Scientist: The target is a DUF2442 domain-containing protein from Alphaproteobacteria, possibly just one domain of it, and the binder is a nanobody.

Target sequence: MIDVVKVLWVQPAGARRLRVRFSNGREGICDLSEMIGRDTPMLAPLADPGFFARAFVQMGTIAWPNGFDIDAIALHDEMLDAGRLEPALGGT

Starting nanobody: QVQLVESGGGLVQAGGSLRLSCAASGRTFSKYGMAWFRQAPGKEREFVAAVRHRGITNYADSVKGRFTISRDNAKNTVFLQMNSLKPEDTAVYYCAAGRSIIRTLPEGVYPYWGQGTQVTVSS

Folding the sequences together gives this model.
Amino acid sequence: MIDVVKVLWVQPAGARRLRVRFSNGREGICDLSEMIGRDTPMLAPLADPGFFARAFVQMGTIAWPNGFDIDAIALHDEMLDAGRLEPALGGT
Amino acid sequence: QVQLVESGGGLVQAGGSLRLSCAASGRTFSKYGMAWFRQAPGKEREFVAAVRHRGITNYADSVKGRFTISRDNAKNTVFLQMNSLKPEDTAVYYCAAGRSIIRTLPEGVYPYWGQGTQVTVSS
């Protein structure tokens, strides 16, 4: 059964890394270096740390000012499979 | 690294059907969402369909109800079933792959592209 998760907040944790909190209480750091390192027109601005740091939450996704956005469920599942998410401690 | 090869294009009469295939190589196939784009002569390349994380699909309005995208992870292959074809569907169809975490649909997010397969729909 697919769990519906949303991003609650995001904060920079390095030039190409984000700390992400999900609606199911899980939290962790994702490294987006591989994605950004692909030479694609829409992702090229994210290689600049100042622009990368402007990530924000939009309708439960992570978005950037150029309109690029990341799917919350896909990100959560990838981070979970990679062991990048801490359990939801304290039921919070 | 991902390499993509399309096949299944050809000439078909209006109202007919074709099934396009896109064979992907690379051990990270499961990390990628897959999409089809098309480009008619003199026009910009346009989005057709995508299959993303957990099998979620998206379609351009112009093909919705007529085209079906599907994916066989065991064979590293994505398909586009095209039914009720119209002359305006005539184009080169391209397979594209991008990280599955990407929600955005425009072609500018896809780093990997096939060489294309021609679909021609005669009236």

Numbering is sequential along each chain, with no antibody scheme. What is the site like?

Colleague: It is acidic, with hydrophobic patches. The target's helices supply E34, M35, R38, M42 and much of I73 to E78, beside a strand containing F68, D69 and I70. The nanobody meets it through CDR3 and CDR2. All structures and outcomes here come from computer predictions, with nothing measured. Each candidate is compared with the template, the best design so far.

Scientist: The binder's R99, in CDR3, forms salt bridges with the target's E34 and E78 and rests against M35. What does R99->H do?

Colleague: By the model, it is about as likely to bind. Histidine keeps M35 but loses the salt bridges. Elsewhere, the binder's R103 leaves the target's T61, while its R52 pairs with the target's D71, which may compensate.

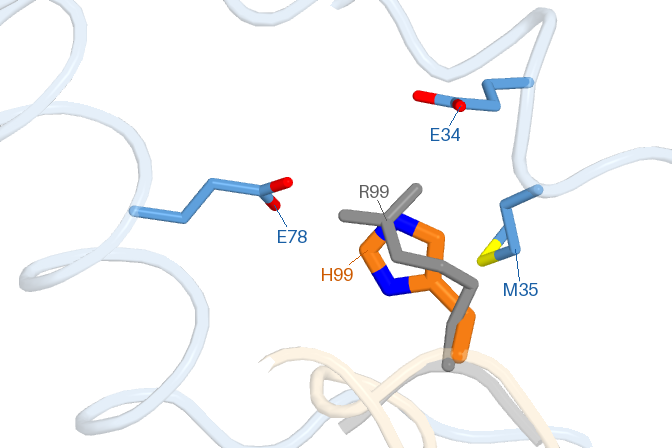
R99->H beside the target's E34, M35 and E78, with the old side chain gray, the new one orange and target residues blue. Each close-up shows one of several predicted models, with close polar atoms joined by dashes; a bond that most other predictions lack is treated as absent in the text.

Scientist: The binder's Y112, in CDR3, lies against the target's R38 and hydrogen-bonds to it. What about Y112->F?

Colleague: The predicted chance of binding hardly moves. The ring still meets R38, so the hydroxyl's bond appears dispensable.

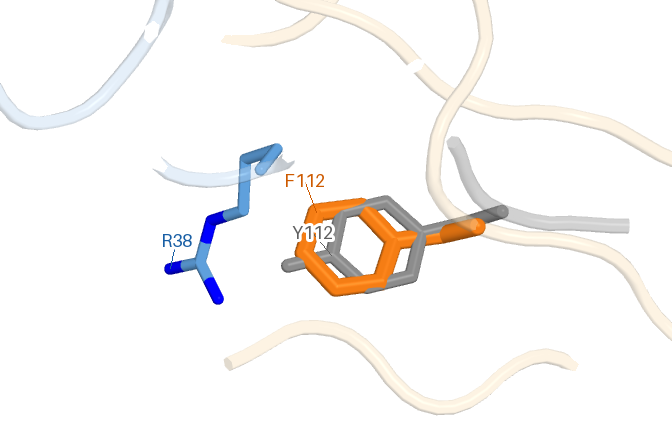
Y112->F beside the target's R38.

Scientist: And R99->G, removing the side chain that reaches E34, M35 and E78?

Colleague: That candidate is less likely to bind, by the model. Glycine makes no lasting contact, although R52 again pairs with D71. The comparison with histidine suggests that some side chain helps here, by covering target surface or restraining the loop.

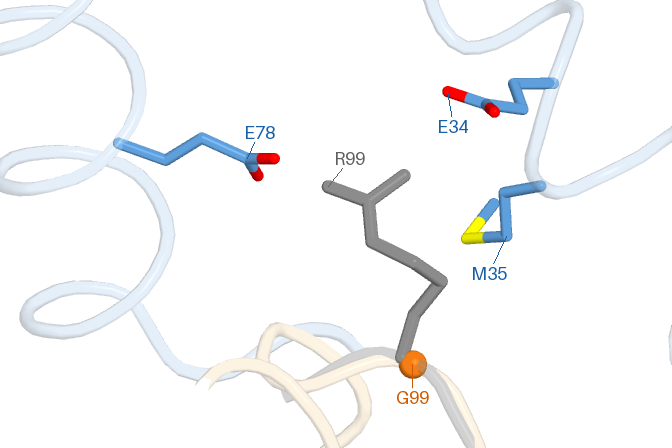
R99->G with the target's E34, M35 and E78.

Scientist: R99->K puts a different positive group by those glutamates. How does it fare?

Colleague: The model rates it less likely to bind. Lysine keeps the salt bridges and the M35 contact, so the contacts don't explain the drop. Charge alone seems insufficient.

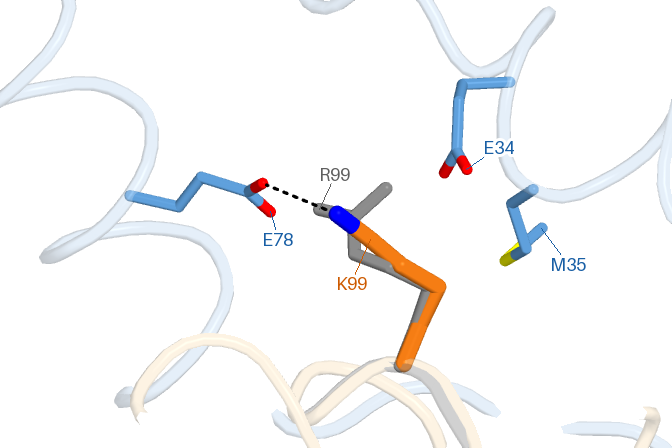
R99->K with the target's E34, M35 and E78.

Scientist: The binder's G108, in CDR3, hydrogen-bonds backbone to backbone with the target's M42. What happens with G108->Y?

Colleague: Binding becomes far less likely in the model, and no reliable bound arrangement emerges. A large ring may not fit where the backbones approach so closely, or the loop may need glycine's flexibility.

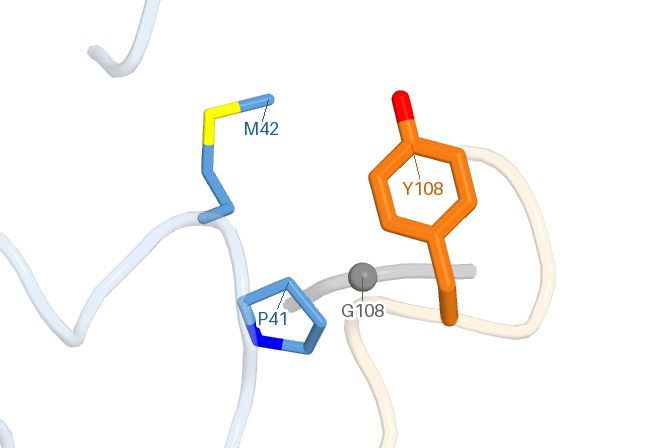
G108->Y near the target's P41 and M42.

Scientist: The binder's R52, in CDR2, has no consistent target contact in the template. What about R52->Y?

Colleague: It is much less likely to bind, by the model, which cannot place it with confidence. Since R52 reaches D71 in other candidates, tyrosine may remove useful charge or crowd that spot.

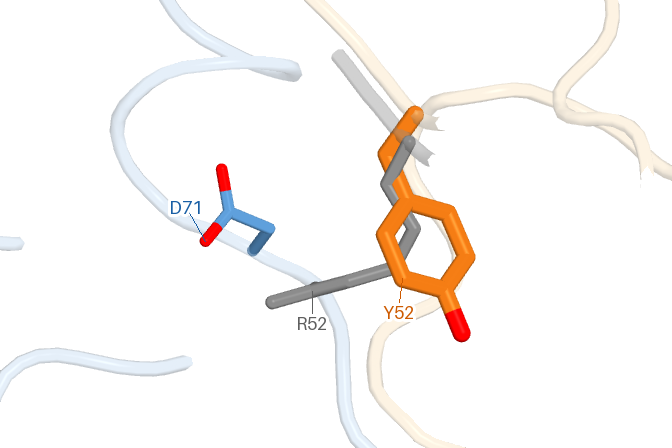
R52->Y near the target's D71.

Scientist: The binder's R54, also in CDR2, touches the target's I2 and I73 and forms a salt bridge with D77. And R54->D?

Colleague: Predicted binding is far less likely, with no dependable docking. Aspartate would put negative charge near the target's D77 and D3, so repulsion is a plausible cause.

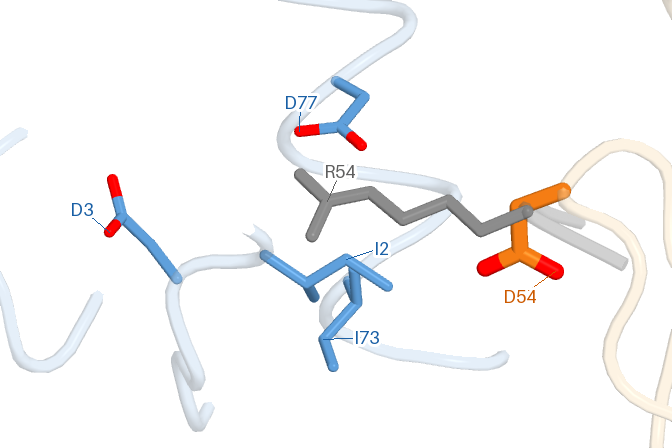
R54->D laid onto the template's pose, with the target's I2, D3, I73 and D77.

Scientist: What if Y112->L takes away the ring lying against R38?

Colleague: The model finds it about equally likely to bind. Leucine only grazes R38, while the binder's Y32 gains a hydrogen bond to it. The ring seems optional too, perhaps because Y32 can step in.

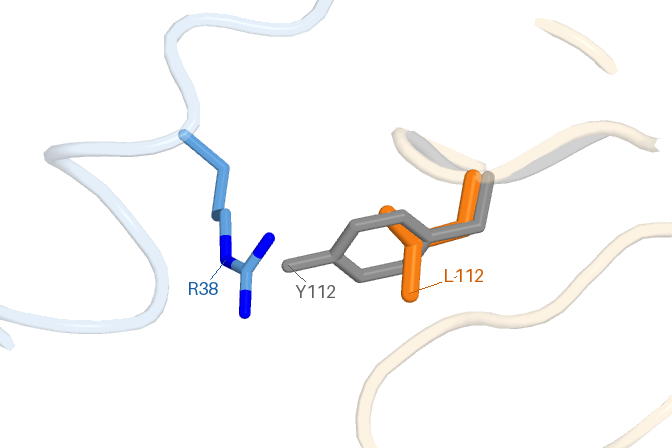
Y112->L beside the target's R38.

Scientist: How about R99->F, trading the salt bridges to E34 and E78 for an aromatic ring?

Colleague: The modelled likelihood of binding stays about level. Phenylalanine lies against the target's E34, M35 and R38, and R52 pairs with D71. Together these may offset the lost charge.

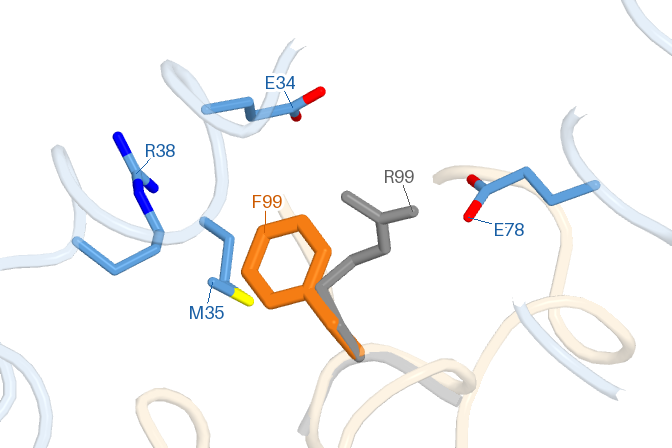
R99->F with the target's E34, M35, R38 and E78.

Scientist: The binder's G98, in CDR3, makes no lasting contact with the target. What does G98->A do?

Colleague: This one is more likely to bind, by the model, and becomes the template. Alanine makes no lasting contact either, and R54 loses touch with I2, so contacts don't account for the gain. Alanine may limit the loop's freedom and favor its bound shape.

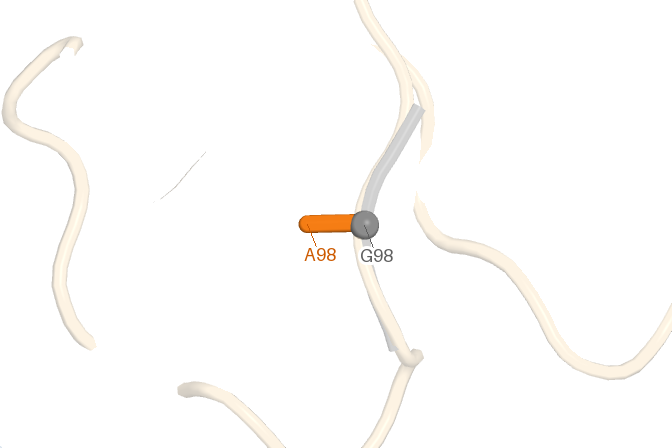
G98->A, with no target residue close enough to draw.

Scientist: In this template R99 still pairs with E34 and E78. What about R99->N?

Colleague: It is no more or less likely to bind, by the model. Asparagine hydrogen-bonds to E34. Meanwhile the binder's R52 pairs with D71, R54 bonds to the backbone of D3, and I101 meets I70. The salt bridges at 99 again look replaceable.

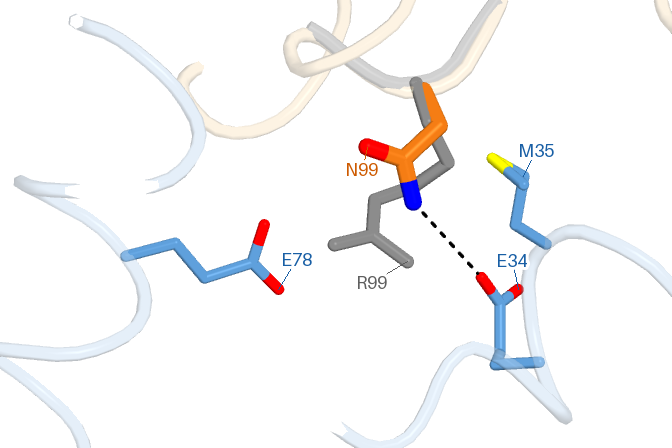
R99->N with the target's E34, M35 and E78.

Scientist: R54 now touches I73 and pairs with D77. How does R54->L fare?

Colleague: The model sees little change in its chance of binding. Leucine gives up those contacts and settles against the target's I2. That suggests aspartate's problem is more than the loss of a salt bridge.

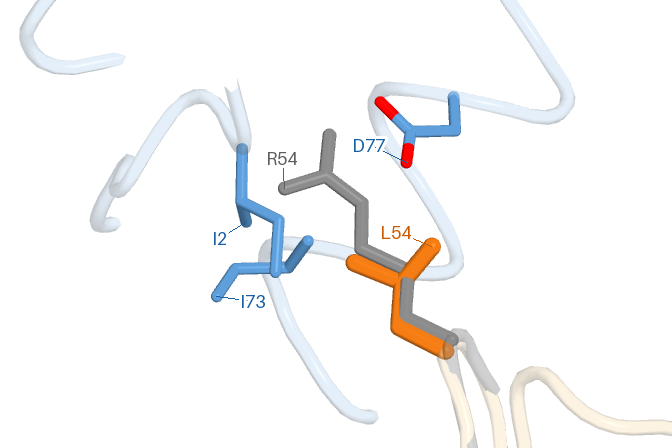
R54->L with the target's I2, I73 and D77.

Scientist: The binder's I101, in CDR3, nestles among the target's M35, A74, L75 and E78, and its backbone bonds to that of D71. And I101->Y?

Colleague: Binding is less likely, by the model. Tyrosine keeps those contacts and adds the target's L32 and I70. The binder's Y32 and Y112 also bond to E34, and R54 regains I2. However, its T104 loses the backbone-involving hydrogen bonds with the target's D69, and its V109 leaves L43. The larger ring probably shifts the loop, costing more than it adds.

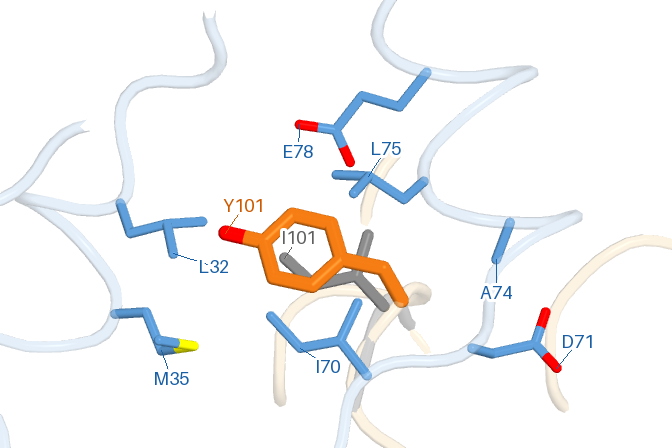
I101->Y among the target's L32, M35, I70, D71, A74, L75 and E78.

Scientist: G108's backbone now bonds to the target's T40 as well as M42. What about G108->L?

Colleague: The model makes that candidate less likely to bind. Leucine touches P41 and M42 and keeps the M42 backbone bond, but loses the bond to T40. Taken with tyrosine, this suggests the position suits glycine better than a bulky side chain.

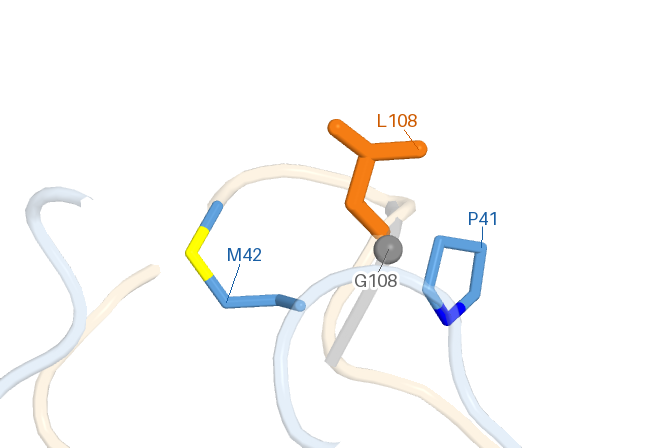
G108->L beside the target's P41 and M42.

Scientist: The binder's P106, in CDR3, has no consistent target contact. What does P106->S do?

Colleague: It is far more likely to bind, by the model, and joins A98 in the template. Serine only brushes M42, and Y112 now lies against R38, which seems too little to explain the gain. Removing proline's rigid ring may let the loop settle better.

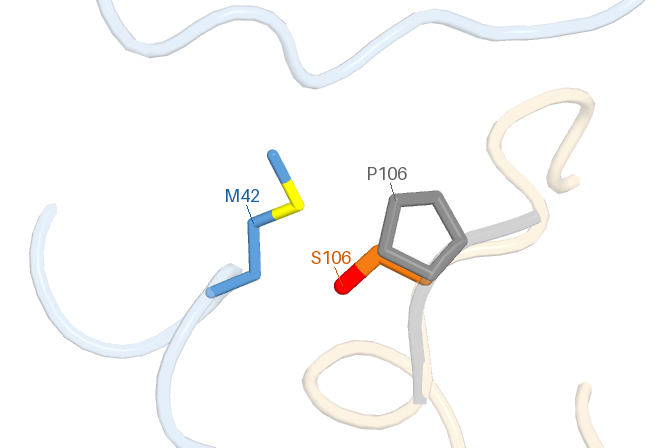
P106->S near the target's M42.

Scientist: The binder's S100, in CDR3, just grazes the target's A74. And S100->I?

Colleague: The predicted chance of binding rises, so this replacement is kept too. Isoleucine also just grazes A74, leaving the gain unexplained by contacts. Its branched side chain might steady the loop.

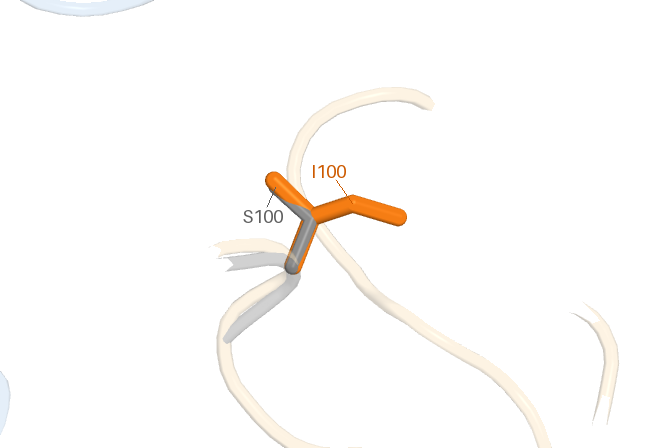
S100->I, with no target residue close enough to draw.

Scientist: Which design is best overall?

Colleague: The one carrying G98->A/S100->I/P106->S. By the model, it is far more likely to bind than the start, and its interface is predicted with confidence.

Final sequence: QVQLVESGGGLVQAGGSLRLSCAASGRTFSKYGMAWFRQAPGKEREFVAAVRHRGITNYADSVKGRFTISRDNAKNTVFLQMNSLKPEDTAVYYCAAARIIIRTLSEGVYPYWGQGTQVTVSS

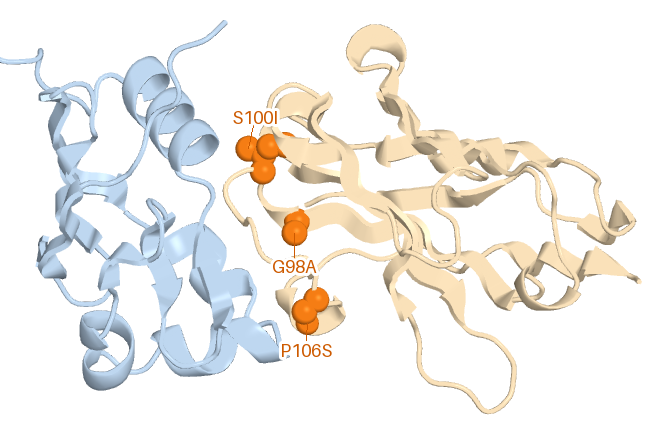
The whole final complex, with the target pale blue, the binder pale orange and side chains that differ from the start as orange spheres.

Scientist: So what does this target want from a binder?

Colleague: The predictions favor a CDR3 that pairs with the target's backbone and covers its hydrophobic patches. The binder's I101, R103 and T104 hydrogen-bond along the target's D69 to D71, with R103 also forming a salt bridge to D69. Aliphatic I101, I102 and V109 cover M35, M42, F68 and L75. In CDR2, R52 pairs with D71, while H53 and R54 engage D77. Of these, only 52, 54 and 101 are tested by replacement.

The model favors arginine over tyrosine at 52, isoleucine over tyrosine at 101, and glycine over bulky residues at 108. Position 54 accepts arginine or leucine, but aspartate is to be avoided. Position 99 accepts arginine, histidine, phenylalanine or asparagine, with glycine and lysine faring worse, and 112 tolerates phenylalanine or leucine. The predicted gains come from alanine at 98, isoleucine at 100 and serine at 106, which hardly meet the target and probably act by shaping the loop.